Student: A glutamate on one of the target's strands lies against the backbone of a nanobody loop. What are the two proteins?

Tutor: The target is a DUF4352 domain-containing protein from Candidatus Pacearchaeota, possibly just one domain of it. Every structure and outcome here is computed, with no binding measured.

Student: I have these sequences, numbered sequentially along each chain rather than by an antibody scheme.

Target: MVEEGVTKFGKNIKLVCDDVNFEASYSAGTISIANTGNVPIFRVSLQMTTGGNYQTKDITEFSGGSSWPTNGLNQGGTFSGTIDVGSAEKIIVSPILIGTSAKGKKTFICGGQYGQELAV

Starting nanobody: QVQLVESGGGLVQAGGSLRLSCAASRRIFSRNPMAWFRQAPGKEREFVAKIGWVFGVATYGDSVKGRFTISRDNAEYLVYLQMDSLKPEDTAVYYCAAQKRSGYNVGPEDFAYWGQGTQVTVSS

Computed backbone of the complex, before any changes:
């Protein structure tokens, strides 16, 4: 049993990650993200990898990501923004969900298998 | 129940061209990235190309980049692989595949739906 108690749609938020479906692409300094499922995507996490090093940022930490929808990217929605990834060789895009815990709203990163790897 | 069907394989001379087709059911084709893989005798299944649903962005394996082109016809639920400048090492069974969820790695384990395969043989 997961101890954190973060839920969405009446179930543990990690299980909601199985229901997320999205398409992402990166080209010419622009990231594009489309919600092809029915779970709103509150934000996305970008892991930028160069050689043996990596850096992880929320999409809204980039100037081109500040226009991400405040309440998340809803079903059928698309986002496009200029993202400076520096010298990164790849990007892993992971959905960030928002759910409810005993102490209020809480985010959850759908990492690992739920991320999408993009070549730069 | 057969959900993906490849066609267009055959024998071709080195330097020649061939176009493969994959017919998919609407449910599997829509909203999913589509891909081609290939497998030569004694080798592991190798990623060839993938094309996205929404943005139509194509990605290619290093061994075919510049020679092969993946495309999709969303109205007819068809995926194509145009293979140009063919080499004997392109000889393989070619498989159409579809992903069913986010997390689009290009390993065979990341694809849920597979066709039966079509043989391509490139003679020298």
């Amino acid at each position: 049993m997961v101890e954190e108690g973060v839920t969405k749609f009446g179930k543990n938020i990690k299980l909601v990650c199985d229901d997320v479906n999205f398409e992402a692409s990166y080209s010419a300094g622009t990231i594009s993200i489309a919600n092809t499922g029915n779970v709103p995507i509150f934000r996305v996490s970008l892991q930028m990898t160069t050689g043996g090093n990596y850096q992880t940022k929320d999409i809204t930490e980039f100037s081109g990501g500040s226009s991400w929808p405040t309440n998340g990217l809803n079903q059928g929605g698309t986002f496009s923004g200029t993202i400076d990834v520096g010298s990164a060789e790849k990007i892993i895009v992971s959905p960030i969900l928002i759910g409810t815990s005993a102490k209020g709203k809480k985010t959850f990163i759908c990492g690992g298998q739920y991320g999408q790897e993009l070549a730069v | 129940q057969v959900q993906l069907v490849e066609s267009g394989g055959g024998l071709v001379q080195a330097g020649g061209s061939l176009r493969l087709s994959c017919a998919a059911s609407r449910r599997i084709f829509s909203r999913n990235p589509m891909a081609w893989f290939r497998q030569a005798p004694g080798k592991e299944r190798e990623f060839v190309a993938k094309i996205g649903w929404v943005f139509g962005v194509a990605t290619y394996g290093d061994s075919v980049k510049g020679r092969f082109t993946i495309s999709r016809d969303n109205a007819e639920y068809l995926v194509y692989l145009q293979m140009d400048s063919l080499k004997p090492e392109d000889t393989a069974v070619y498989y159409c595949a579809a992903q069913k969820r986010s997390g689009y790695n290009v390993g065979p384990e990341d694809f849920a739906y597979w066709g039966q395969g079509t043989q391509v043989t490139v003679s020298s």

How do they meet?

Tutor: That glutamate is target Glu23, which forms backbone hydrogen bonds with the binder's CDR2 residues Trp53, Val54 and Phe55. Phe55 also covers target Ser32, Ile33 and Ala34. In CDR3, Ser102 hydrogen-bonds to target Asn21, and Tyr104 rests on target Gln116. Every edit is to the binder and is judged against the running best.

Student: Does Gly52→Tyr/Ser102→Val send predicted binding up, down or leave it flat?

Tutor: Flat, so the start stays. Gly52 in CDR2 only grazes target Glu23, and Ser102 has its bond to target Asn21. The candidate has no reliable pose, so contacts cannot explain the tie.

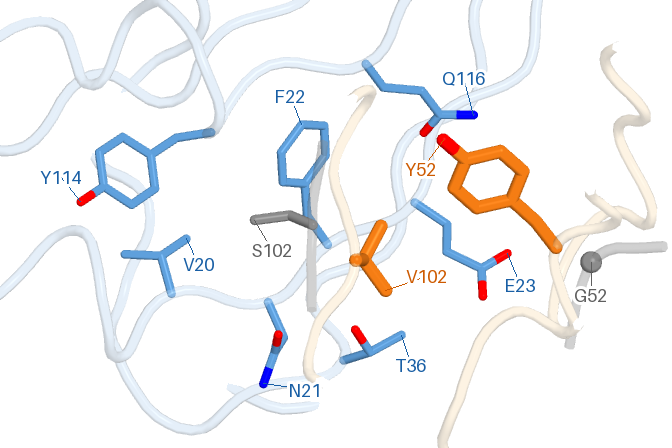
Gly52→Tyr/Ser102→Val near target Asn21 and Glu23, with old side chains gray, new ones orange and target residues blue. Throughout, dashed lines are the polar contacts of just the one model drawn; some don't hold up in repeat predictions, and the text doesn't count them.

Student: Is modelled binding stronger or weaker with Phe55→Pro/Ser102→Glu?

Tutor: About equal, and we keep the start. Both positions lose their steady contacts, but the binder adopts a different pose, so the tie says little about their worth in the original one.

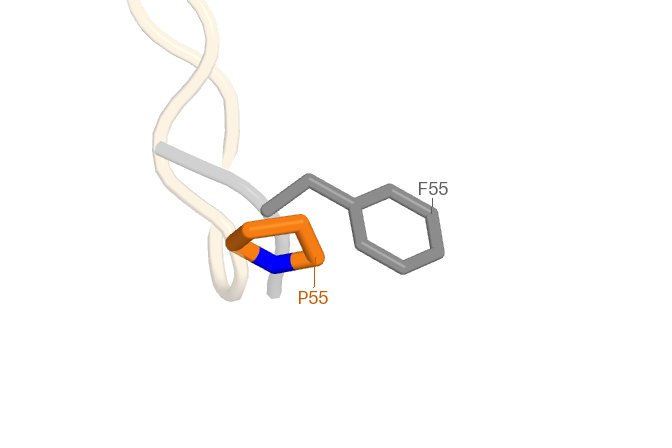
Phe55→Pro, with the old binder laid onto the new pose and no target residue close enough to draw.

Student: Which way, if any, would Pro33→Tyr/Val57→Ala move predicted binding?

Tutor: Upward, making this the running best. In CDR1, Pro33 has no steady contact, whereas the longer tyrosine lies against target Glu23. Ala57 in CDR2, like valine, only brushes the target, and Trp53 gains contact with target Thr36. The tyrosine's reach is a plausible cause, though the edits come together.

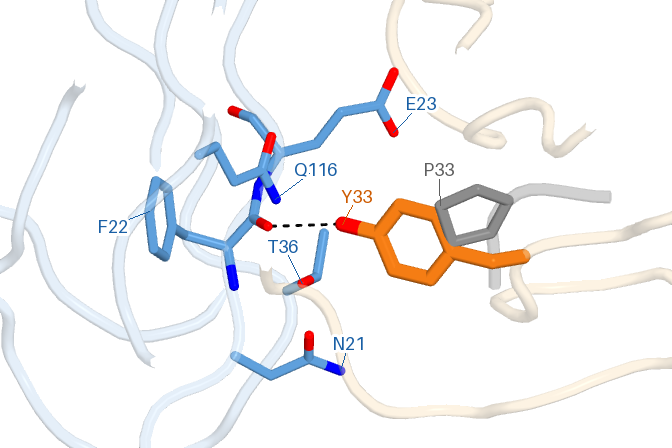
Pro33→Tyr near target Phe22, Glu23 and Gln116.

Student: Is Phe55→Leu/Tyr104→His expected to raise binding?

Tutor: No, it lowers it and is dropped. Phe55 spreads across two target strands, while Tyr104 now pairs its backbone with target Gly115 and touches Glu117 there. Smaller side chains may cover less surface, but no dependable pose shows this.

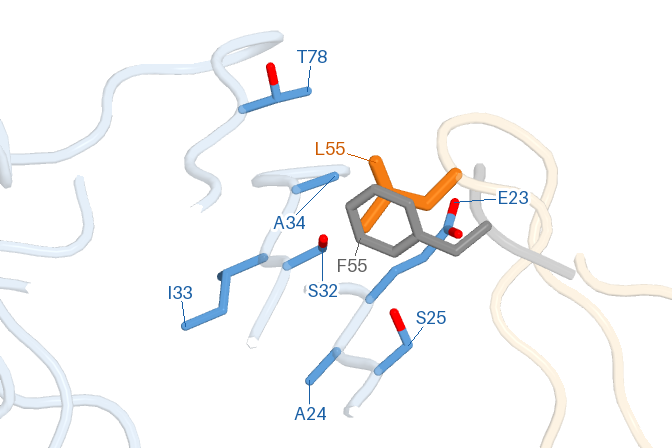
Phe55→Leu beside target Glu23, Ser32, Ile33 and Ala34.

Student: Is the computed effect of Tyr33→Phe/Arg101→Leu/Ser102→Thr on affinity positive, negative or null?

Tutor: Negative, so we leave it. Leucine cannot make Arg101's salt bridge from CDR3 to target Asp18, phenylalanine lacks Tyr33's hydroxyl, and threonine might disturb Ser102's hydrogen bonds to target Asn21 and Phe22. With the pose uncertain, any could be responsible.

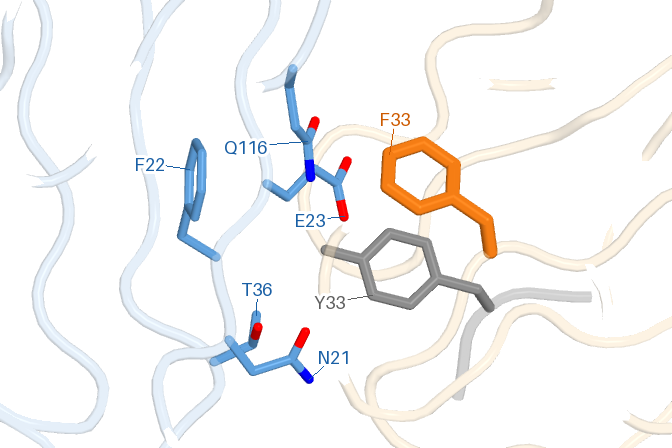
Tyr33→Phe near target Phe22, Glu23 and Gln116.

Student: Up, down or flat in the predictions for Ala57→Arg/Arg101→Lys?

Tutor: Flat, and neither is kept. Arg57 reaches far enough to rest on target Ser25, while Lys101 loses the salt bridge and only skims target Asn21. Ser102 gains packing and Trp53 loses some, so the changes may cancel.

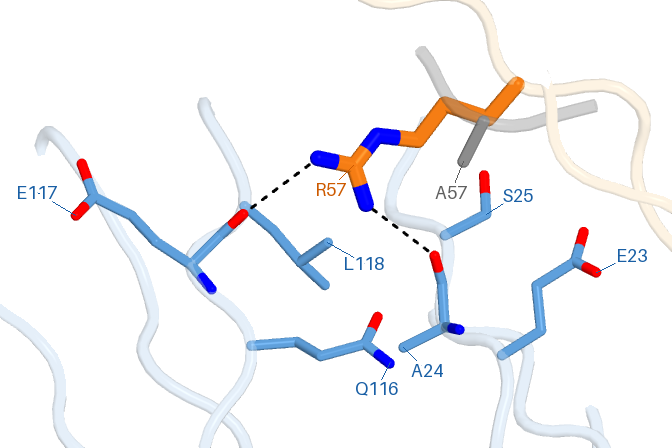
Ala57→Arg near target Ala24 and Ser25.

Student: Stronger or weaker in the model with Phe29→Leu/Asn32→Pro/Gln99→Ile?

Tutor: Stronger, and all three carry forward. None of the old residues holds a steady contact. In CDR1, Pro32 now nestles against target Phe22 and Glu23, and Leu29 grazes target Thr36. Ile99 in CDR3 still makes no steady contact. Tyr33 gains a hydrogen bond to the backbone of target Ala24, although Trp53 lets go of target Thr36. Proline's rigid ring may both supply packing and position its neighbour.

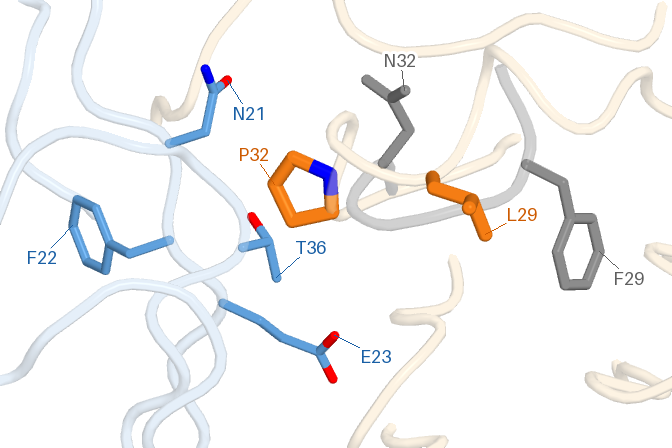
Asn32→Pro/Phe29→Leu near target Phe22, Glu23 and Thr36, with the old binder laid onto the new pose.

Student: In what direction would Tyr33→Ile/Phe55→Trp take expected binding?

Tutor: Sharply downward, so it is discarded. Tyr33 now hydrogen-bonds to target Ala24 and Gln116, which isoleucine's side chain cannot do. Tryptophan may also be too bulky for Phe55's place, though there is no trustworthy pose to check.

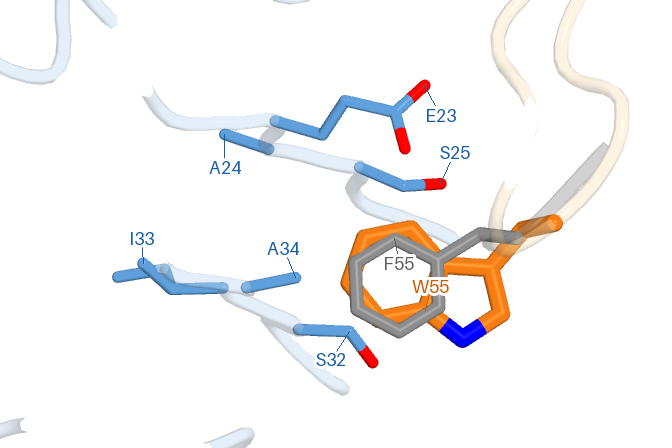
Phe55→Trp beside target Glu23, Ser25, Ser32 and Ala34.

Student: Does Leu29→Met/Ser30→Asp/Phe55→Leu raise predicted binding?

Tutor: It lowers it, and the running best stands. Leu55 keeps the backbone bond to target Glu23 and picks up target Ala24, but loses Ser25 and Ile33 on those strands. In CDR1, Met29 gives up a light touch on target Thr36, and Asp30 one on target Asn21. The flat ring may fit better than leucine, but that edit is not isolated.

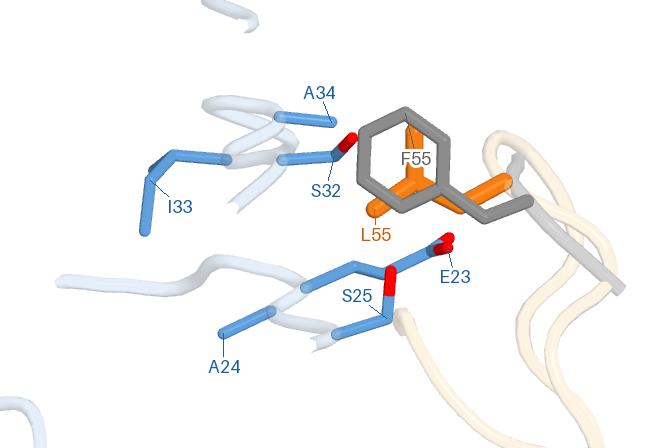
Phe55→Leu beside target Glu23, Ala24, Ser32 and Ala34.

Student: Positive, negative or null for modelled affinity with Ser102→Thr/Tyr104→His?

Tutor: Null, so nothing carries over. Thr102 retains serine's contact with target Phe22 and adds a hydrogen bond to the backbone of target Val20. His104 stays on target Gln116 but loses the pairing with target Gly115. It looks like an even trade.

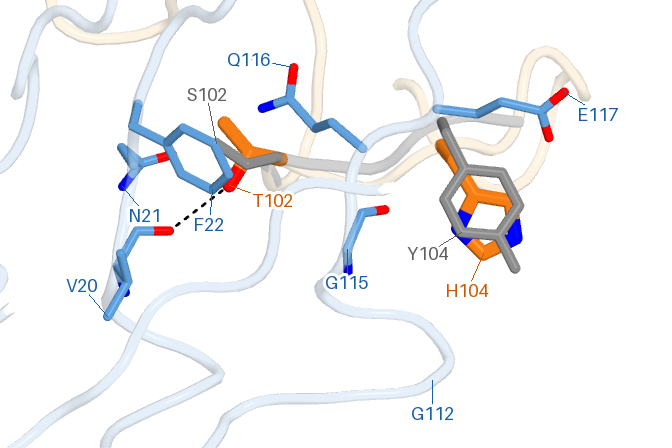
Ser102→Thr/Tyr104→His near target Val20, Phe22, Gly115 and Gln116.

Student: Is predicted binding up, down or flat with Pro32→Phe/Ala57→Thr/Tyr104→Gly?

Tutor: Far down, and the candidate is dropped. Thr57 gains a hydrogen bond to target Ser25, but Phe32 loses proline's packing on target Phe22 and Glu23. Gly104 gives up target Gly115 and Gln116, merely brushing the loop nearby. Either loss could matter.

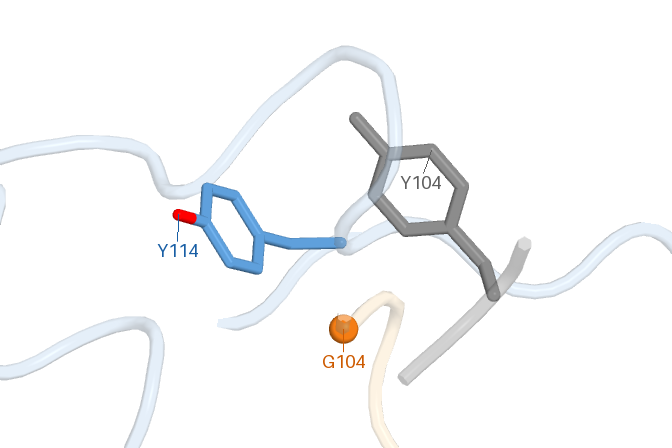
Tyr104→Gly near target Tyr114, with the old binder laid onto the new pose.

Student: Should we expect stronger or weaker binding from Leu29→Phe/Pro32→Asn/Ala57→Val?

Tutor: Weaker, so these returns to the starting residues are not kept. Asn32 only grazes target Asn21, Phe29 loses its light contact, and Val57 skims target Ser25 as alanine does. New packing by Arg31 and Tyr104 apparently cannot replace the proline's.

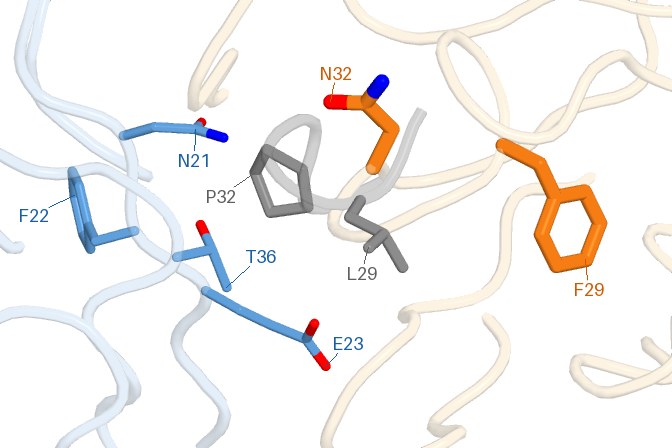
Pro32→Asn/Leu29→Phe near target Asn21, Phe22, Glu23 and Thr36.

Student: Where would Leu29→Ile/Gly52→Leu move computed binding?

Tutor: Steeply downward, and we set it aside. Both original residues touch the target only lightly, and the candidate has no settled pose. Tyrosine at 52 also came without one, hinting at limited room, but that candidate tied, so crowding is an incomplete explanation.

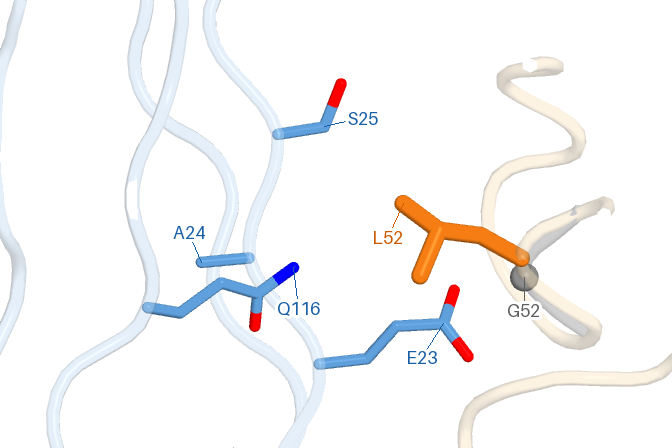
Gly52→Leu near target Glu23, Ala24 and Ser25.

Student: Is Pro32→Asn/Gly107→Pro predicted to raise binding?

Tutor: No, it lowers it and is dropped. Asn32 again loses the packing on target Phe22 and Glu23, although Arg31 gains a backbone hydrogen bond with target Asn21. Position 107 in CDR3 has no steady contact either way. That points toward Pro32, though stiffening CDR3 could contribute.

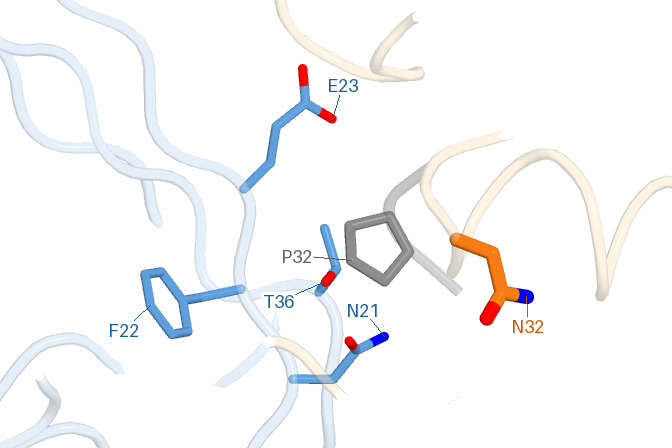
Pro32→Asn near target Asn21, Phe22 and Glu23.

Student: Is the predicted effect of Arg31→Tyr/Tyr104→Gly on affinity positive, negative or null?

Tutor: Positive, and it becomes the running best. Position 31 in CDR1 has no steady contact before or after, and Gly104 surrenders tyrosine's contacts with target Gly115 and Gln116. However, Lys100 now hydrogen-bonds to the backbone of target Asp18, and Arg101 bonds to the backbone of target Gln113 and lies on target Gln116. Glycine may let CDR3 settle differently. It also appeared in a much weaker candidate lacking Pro32, so context seems to matter.

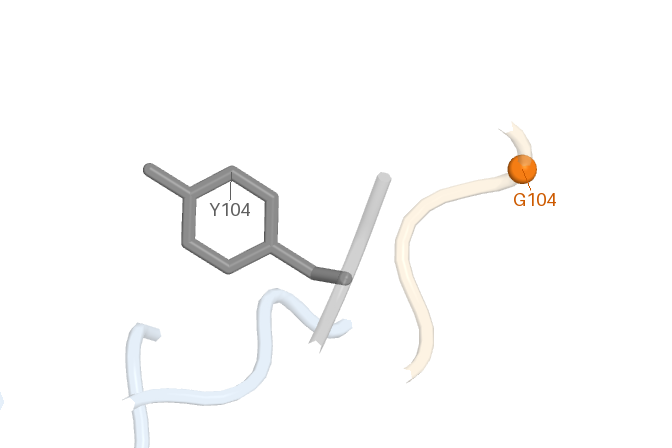
Tyr104→Gly, with the old binder laid onto the new pose and no target residue close enough to draw.

Student: Up, down or flat in the model for Pro32→Phe/Tyr33→Gln/Arg101→Lys?

Tutor: Far down, so it is not kept. The pose shifts, Phe32 has no steady contact, and Gln33 loses tyrosine's packing and hydrogen bonds. Lys101 trades the target's Gln113 loop for a salt bridge with target Asp18, while Lys100 loses its bond there. That charge pair seems a poor substitute for the lost contacts.

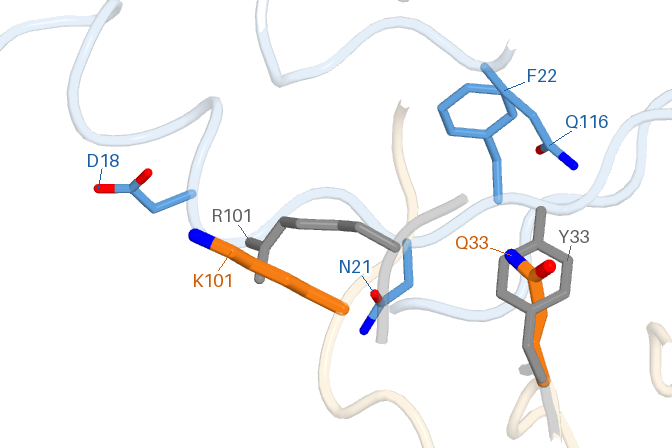
Arg101→Lys/Tyr33→Gln near target Asp18, Phe22 and Gln116, with the old binder laid onto the new pose.

Student: Is predicted binding stronger or weaker with Tyr31→Arg/Tyr33→Pro?

Tutor: Much weaker, and the running best stays. Position 31 still lacks steady contact, and Pro33 replaces none of tyrosine's. As the pose shifts, the unedited Pro32 and Lys100 lose their hold too, suggesting that Tyr33 helps seat the whole binder.

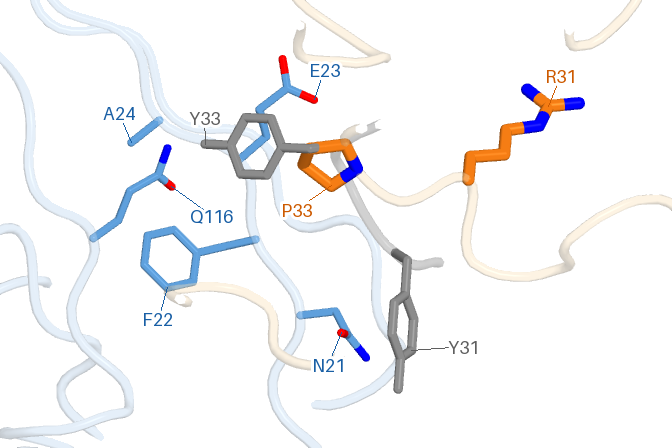
Tyr33→Pro/Tyr31→Arg near target Glu23, Ala24 and Gln116.

Student: Which direction would Tyr31→Arg/Pro32→Asn/Tyr33→Arg move modelled binding?

Tutor: Far downward, so it too is dropped. Arg33 only brushes target Glu23, despite the opposite charge, and neither Arg31 nor Asn32 makes steady contact. In the shifted pose, Gly104 pairs with the backbone of target Gln113 and Gly115, but Lys100 and Arg101 lose their hydrogen bonds. Charge apparently cannot stand in for the two rings.

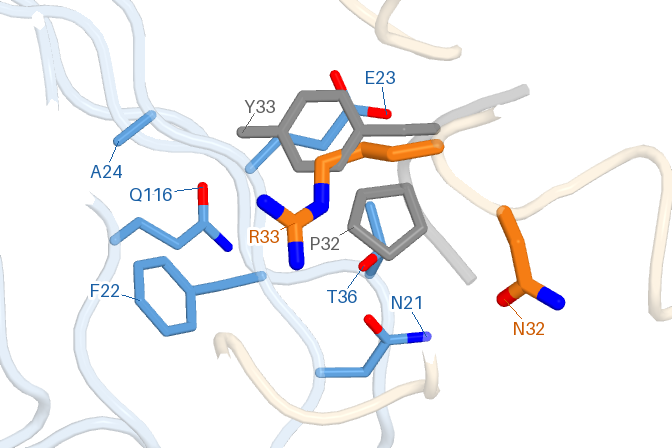
Tyr33→Arg/Pro32→Asn near target Phe22, Glu23 and Gln116.

Student: Which design comes out best overall?

Tutor: The one carrying Phe29→Leu/Arg31→Tyr/Asn32→Pro/Pro33→Tyr/Val57→Ala/Gln99→Ile/Tyr104→Gly. It is predicted to bind far better than the start, with a confidently modelled interface.

Final nanobody: QVQLVESGGGLVQAGGSLRLSCAASRRILSYPYMAWFRQAPGKEREFVAKIGWVFGAATYGDSVKGRFTISRDNAEYLVYLQMDSLKPEDTAVYYCAAIKRSGGNVGPEDFAYWGQGTQVTVSS

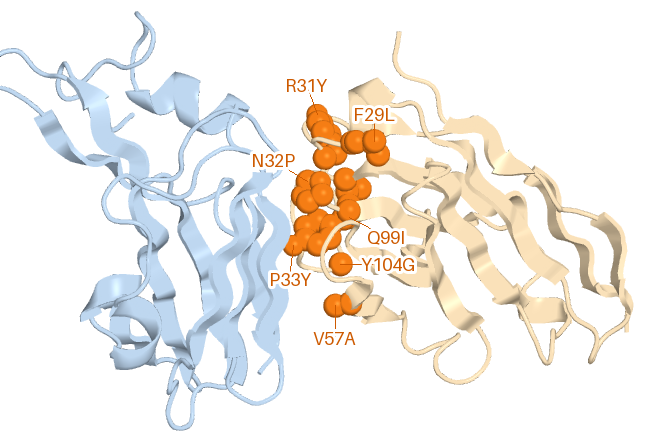
The final complex, with the target pale blue, the binder pale orange and side chains that differ from the start as orange spheres.

Student: What does this target want from a binder?

Tutor: The predictions favor surrounding target Glu23 with backbone hydrogen bonds and close packing. Binder Trp53, Val54 and Phe55 provide those bonds, with Phe55's flat ring extending over target Ser32, Ile33 and Ala34. Position 32 favors a compact proline against target Phe22. Position 33 favors tyrosine, whose ring packs while its hydroxyl can hydrogen-bond near target Ala24 and Gln116. In CDR3, the long, basic Lys100 and Arg101 reach backbone at target Asp18 and Gln113, perhaps helped by glycine at 104.

The predictions argue against replacing Pro32 or Tyr33, putting leucine or tryptophan at 55, or adding bulk at 52, where no reliable pose emerges. Since the edits come in groups, these preferences remain inferences.